A tryptophan just ahead of the Cys-Gly-His-Cys motif was the landmark of the site on the target, a thioredoxin domain of protein disulfide-isomerase from Aspergillus oryzae. The binder was a helical miniprotein of 90 residues. Every structure and every verdict on binding here was computed, not measured.

Target sequence: VLDDKVEPSIKSEAIPETQEGPVTVVVAHSYKDLVLDNEKDVLLEFYAPWCGHCKALAPKYEELASLYKDIPEVTIAKIDATANDVPDSITGFPTIKLFAAGAKDSPVEYEGSRTVEDLANFVKENGK

Starting binder: MSLEEFLEELIEDAEEPKRFFRRQGSRESLRKARTFEEVVELLEEAYRLVVEEGDYRSAYRVAERIYRLLEENGAHEFIKNIEELMERLR

Co-folded model of the target and the binder:
């Protein structure tokens, strides 16, 4: 018996078997667990592979994530929003949002300079 | 990577945001999609100028036009891509 109910399929990359770098890789299938259903502050970059500003940000974002590697209350994460359906409305790239512990329904979008220092200050000032 | 190969990849790269923003459907996204449609056309023109005519100065002016088009329409995602093209054409 085929299910005739029409529900949109979720576009997602495969969930990585391992997290190879300091930046946590999020895909649509892991979004709920890694971003929403936890008690961590999650800084999430929505990126596109073709975006020049995203490419320029990547090494800085890796450096930022390395600063937090021994701070389990904070996750520095990224998701390819062209290959993964996301619940967020994304109109440009990169888009960076902080999903603070206890405030996941009200993420705060980062609008500042894309430097390691300014991003780290943003996480400190807006997380729990 | 040669300039010809760089331009070929850049045209391919510009097709992706055109498709992405068209799928989003909001007024802002559709403006960006139209912007990237024009960017692809201009990149193809720059490609012909470089490959068929060897006219790097005209290709540079086309790249400057792309840069302005991206800025005017808020399509900042591709600005660095075009800055690199302009550097290669200098």

In the starting model, Asp13, Glu16, Pro17, Phe20 and Phe21 of binder helix 1 gathered around that tryptophan, Trp50. From helix 4, Glu77 lay against target Trp50 and Cys51 and hydrogen-bonded to the backbone of target Gly52 and Phe93. This design was the first running best.

When P17A/E28R was put into the binder, predicted affinity fell. Pro17 in helix 1 had rested on target Trp50, while Glu28 in helix 2 had only grazed target Thr91. The variant could not be placed reliably on the target, so contacts could neither explain the loss nor assign it to one mutation.

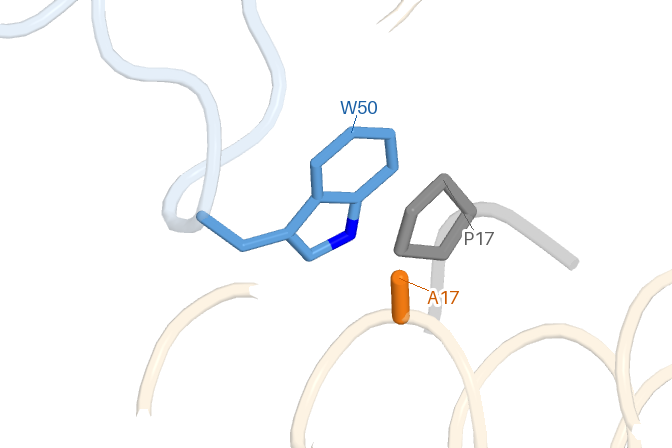
P17A beside target Trp50, with the old side chain in gray, the new one in orange and the target in blue. Throughout, dashed lines are the polar contacts of just the one model drawn; the text counts only contacts that most of the models share.

The H76T/N81K variant's computed affinity was lower than that of the running best. In helix 4, Asn81 had hydrogen-bonded to the backbone of target Trp50 and Gly52; lysine gave up those bonds and brought a positive charge near target Lys55. Thr76 lost the backbone hydrogen bond that His76 had made to target His53. Elsewhere, binder Phe21 gained packing, but the salt bridge from binder Asp13 to target Lys55 disappeared. Lost bonds and charge repulsion were plausible causes, though the mutations were not tested separately.

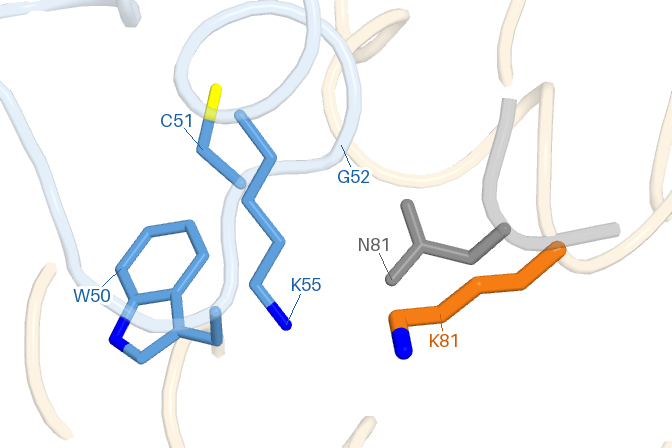
N81K with target Trp50, Cys51, Gly52 and Lys55.

Introduced into the running best, D13E produced a predicted gain in binding and was kept. Both acids at this helix 1 position packed against target Trp50 and formed a salt bridge with target Lys55, and binder Phe21 now also reached target Thr91. Glutamate's extra methylene may have eased the geometry of the ion pair, and glutamate generally suits a helix better than aspartate.

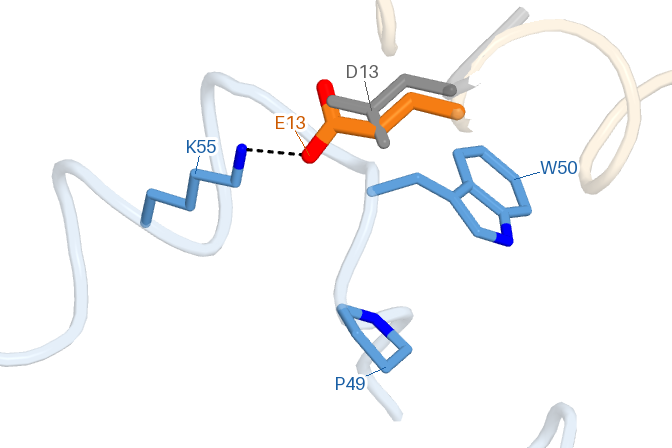
D13E with target Pro49, Trp50 and Lys55.

With E16A in the binder, modelled affinity held, and Glu16 stayed. Alanine touched target Trp50 as glutamate had, suggesting that this helix 1 contact needed only the part of the side chain nearest the backbone.

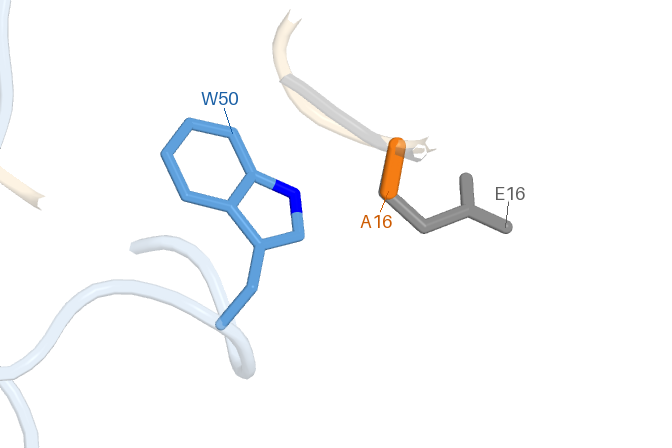
E16A beside target Trp50.

The F20W variant's predicted affinity was higher, and it became the running best. Phe20 in helix 1 had packed against target Trp50, Thr82 and Phe93. Tryptophan gave up target Trp50, kept the other two, reached target Ala81 and Ile90, and hydrogen-bonded to the Ala81 backbone. An indole offers a broader surface than a phenyl ring, along with an NH donor. These features probably outweighed the lost contacts, which included that of binder Phe21 with target Thr91.

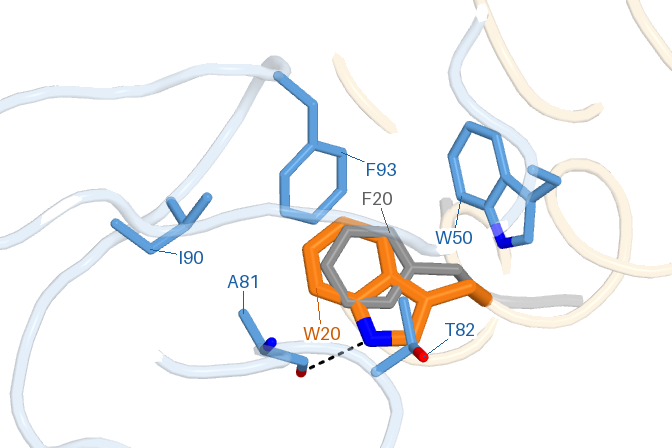
F20W among target Trp50, Ala81, Thr82, Ile90 and Phe93.

Added to this design, S26Y produced no net change in computed binding and was dropped. Ser26, in a binder loop, had merely brushed target Thr91, whereas tyrosine packed against it and hydrogen-bonded to target Ser89. The cost of ordering a loop residue may have cancelled the benefit.

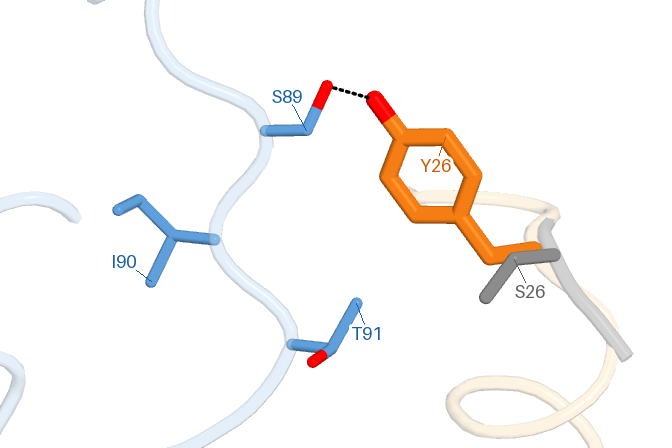
S26Y with target Ser89, Ile90 and Thr91.

When R23H was put into helix 1, predicted affinity held, so Arg23 remained. The arginine had formed a salt bridge with target Asp85 while lying near the like charge of target Lys11, and histidine made no lasting contact. An attraction and a repulsion had apparently been removed together.

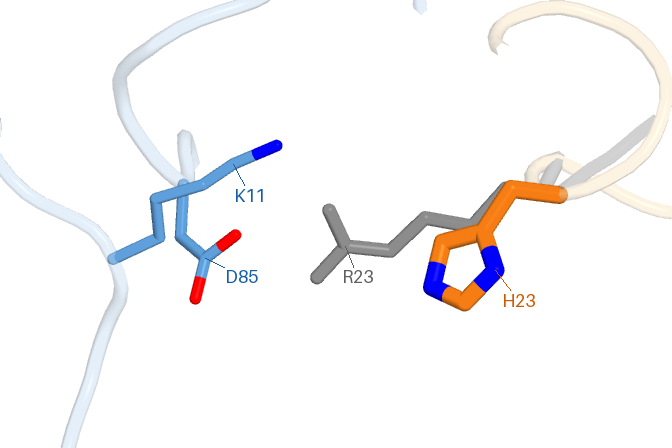
R23H with target Lys11 and Asp85.

With P17A alone, modelled affinity was higher than that of the running best, and the mutation was carried forward. Both residues lay against target Trp50, so the contacts did not explain the gain. Proline lacks the amide hydrogen needed for helical hydrogen bonding, and alanine may have steadied helix 1. The result cast suspicion on E28R in the earlier pair, although the binder had since acquired Glu13 and Trp20.

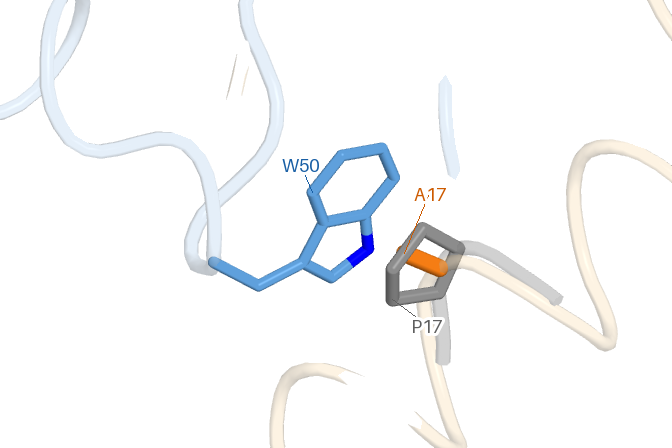
P17A beside target Trp50.

Introduced into the running best, K80S produced a loss in predicted binding. Lys80 in helix 4 had stretched across target Gly52, His53 and Ala56, and serine replaced that packing with hydrogen bonds to the backbone of the first two. Lysine's hydrocarbon stem was probably worth more here than polar bonds that water could also supply.

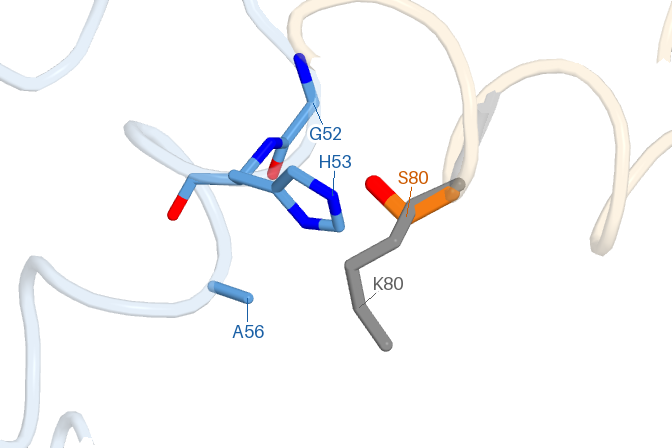
K80S with target Gly52, His53 and Ala56.

When S29M went into helix 2, expected affinity held, and the mutation was set aside. Methionine turned a glancing contact with target Thr91 into packing, but perhaps buried too little surface to pay for restraining its flexible side chain.

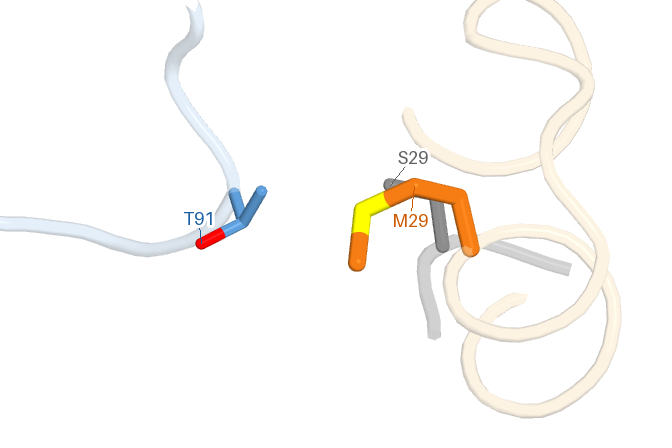
S29M beside target Thr91.

The H76S variant's predicted affinity was about the same as that of the running best, which kept His76. The hydrogen bond to target His53 survived, as was reasonable for a bond made through the binder's backbone. This tolerance hinted that N81K had been the costlier half of H76T/N81K.

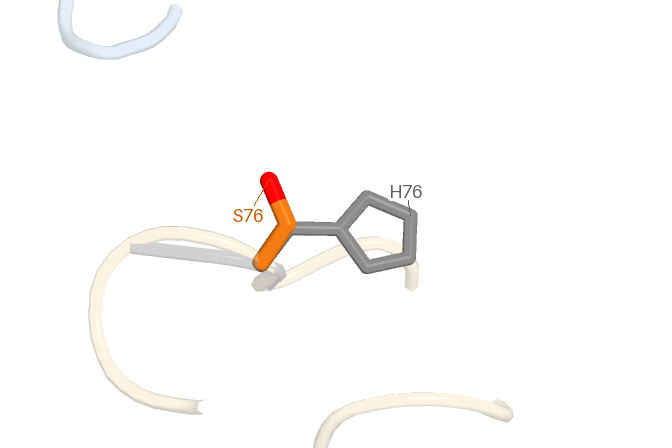
H76S, with no target residue near enough to be drawn.

Placed in the running best, V40I produced no net change in modelled binding and was not kept. Neither valine nor the slightly larger isoleucine made a persistent contact with the target from this helix 2 position.

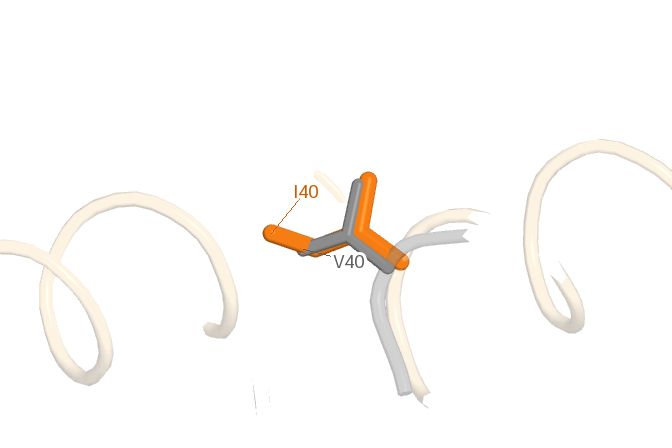
V40I, with no target residue within drawing range.

When K80L/R90Q was put into the binder, predicted affinity rose, and both mutations were adopted. Leu80 packed against target Gly52 and His53 but no longer reached Ala56, and binder His76 lost its backbone hydrogen bond to target His53. At the binder's C terminus, neither Arg90 nor Gln90 engaged the target. An uncharged, nonpolar cover for the start of the target helix was the likelier source of the gain, but a contribution from R90Q could not be excluded.

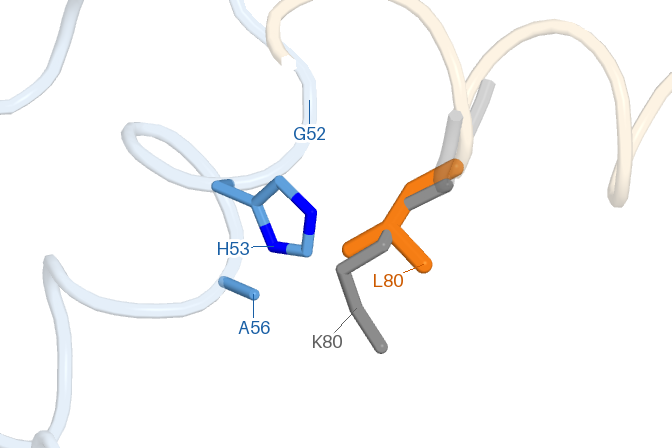
K80L with target Gly52, His53 and Ala56.

The E16Q variant's computed affinity roughly matched that of the running best, and Glu16 again stayed. The neutral amide leaned on target Trp50 as the acid had, a further sign that charge mattered little at this position.

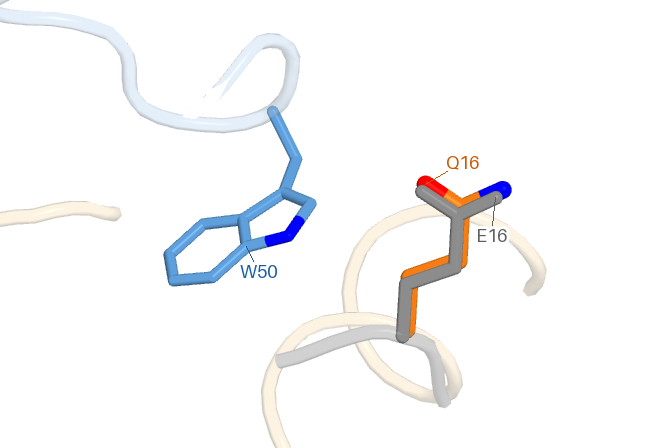
E16Q beside target Trp50.

Introduced into helix 4, H76N left predicted binding essentially unchanged and was not adopted. By now His76 only skimmed target His53, and asparagine did likewise, so there was apparently little to lose or gain.

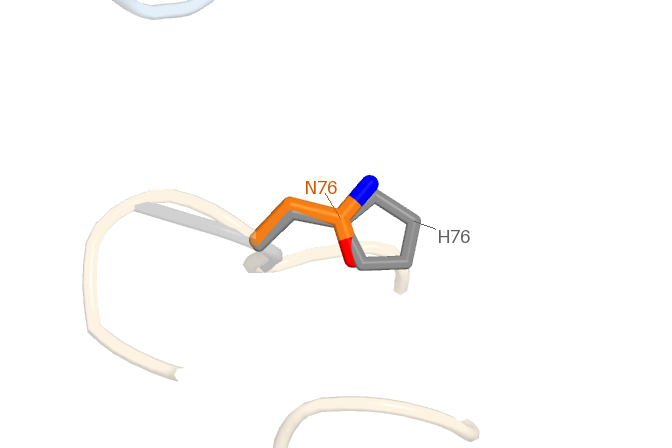
H76N, with no target residue close enough to appear.

When S29M was tried again, now alongside Leu80 and Gln90, modelled affinity held, and Ser29 remained. Serine had lightly touched target Ile90 and Thr91, and methionine settled against Thr91. Extra packing at this spot had thus brought no evident benefit in either background.

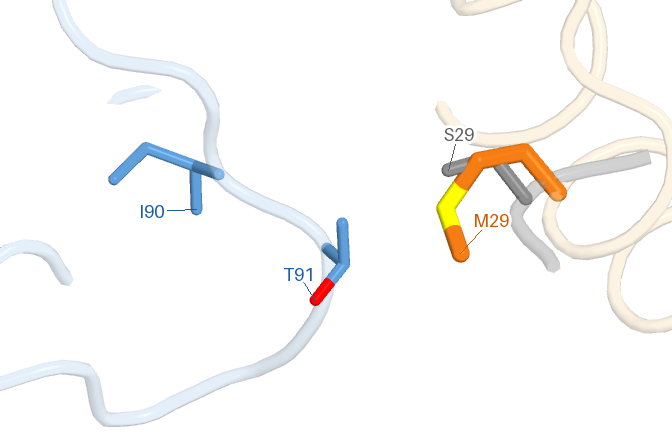
S29M with target Ile90 and Thr91.

The L80N variant's predicted affinity was lower than that of the running best. Asparagine kept the packing against target Gly52 but exchanged that against target His53 for a hydrogen bond, and binder His76 regained its own backbone bond to the same histidine. Because asparagine is close to leucine in size, polarity was the probable cause. As with serine, hydrogen bonding seemed a poor substitute for nonpolar contact here.

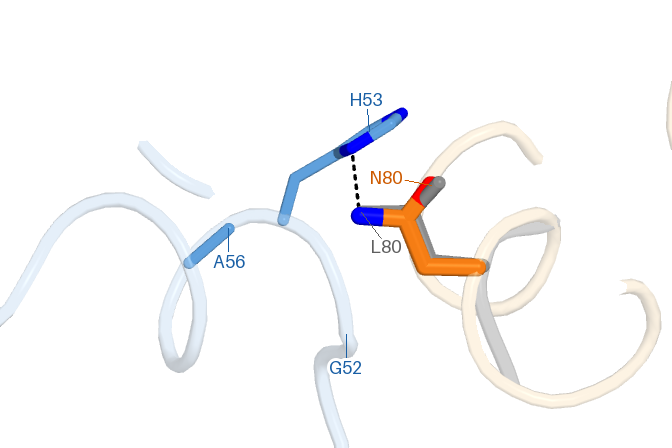
L80N with target Gly52, His53 and Ala56.

Introduced into the running best, E16I/K32H produced a large loss in predicted binding. Ile16 still lay against target Trp50, but in helix 2 the hydrogen bond from Lys32 to the backbone of target Thr91 gave way to a faint touch from the shorter histidine. Since binder position 16 had tolerated alanine and glutamine, that lost bond was the leading suspect. However, β-branched isoleucine might also have fitted the helix poorly, and neither mutation was tested alone.

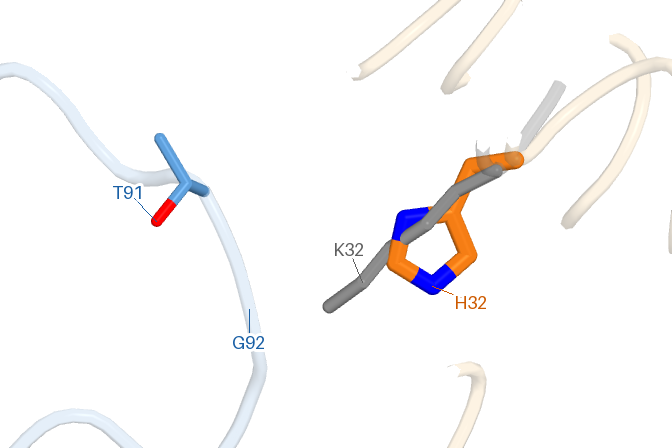
K32H with target Thr91 and Gly92.

The best design overall carried D13E/P17A/F20W/K80L/R90Q. Its interface was modelled with confidence, and it was predicted to bind far better than the starting design.

Final binder: MSLEEFLEELIEEAEEAKRWFRRQGSRESLRKARTFEEVVELLEEAYRLVVEEGDYRSAYRVAERIYRLLEENGAHEFILNIEELMERLQ

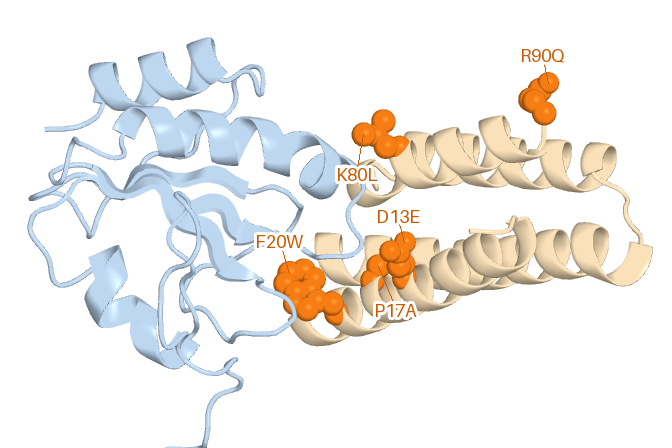
The whole final complex, with the target in pale blue, the binder in pale orange and the side chains that differ from the start as orange spheres.

The predictions favored a binder that surrounded target Trp50 and hydrogen-bonded to the target backbone nearby. On helix 1, that meant glutamate at 13 to pair with target Lys55, alanine in place of proline at 17, and tryptophan at 20 to pack against target Thr82, Ile90 and Phe93 while bonding to Ala81. On helix 4, position 80 did best with a nonpolar side chain such as leucine over target Gly52 and His53. Binder Phe21 and Glu77 also carried the interface, though neither was varied.

Short polar residues at binder position 80 were disfavored, as were the paired mutations that removed the bonds from binder Lys32 or Asn81 to the target backbone, one of which also put a positive charge beside target Lys55. Larger side chains at binder positions 26 and 29 added contact with target Thr91 but no predicted affinity, so the models favored refining the fit around target Trp50 over extending the interface there.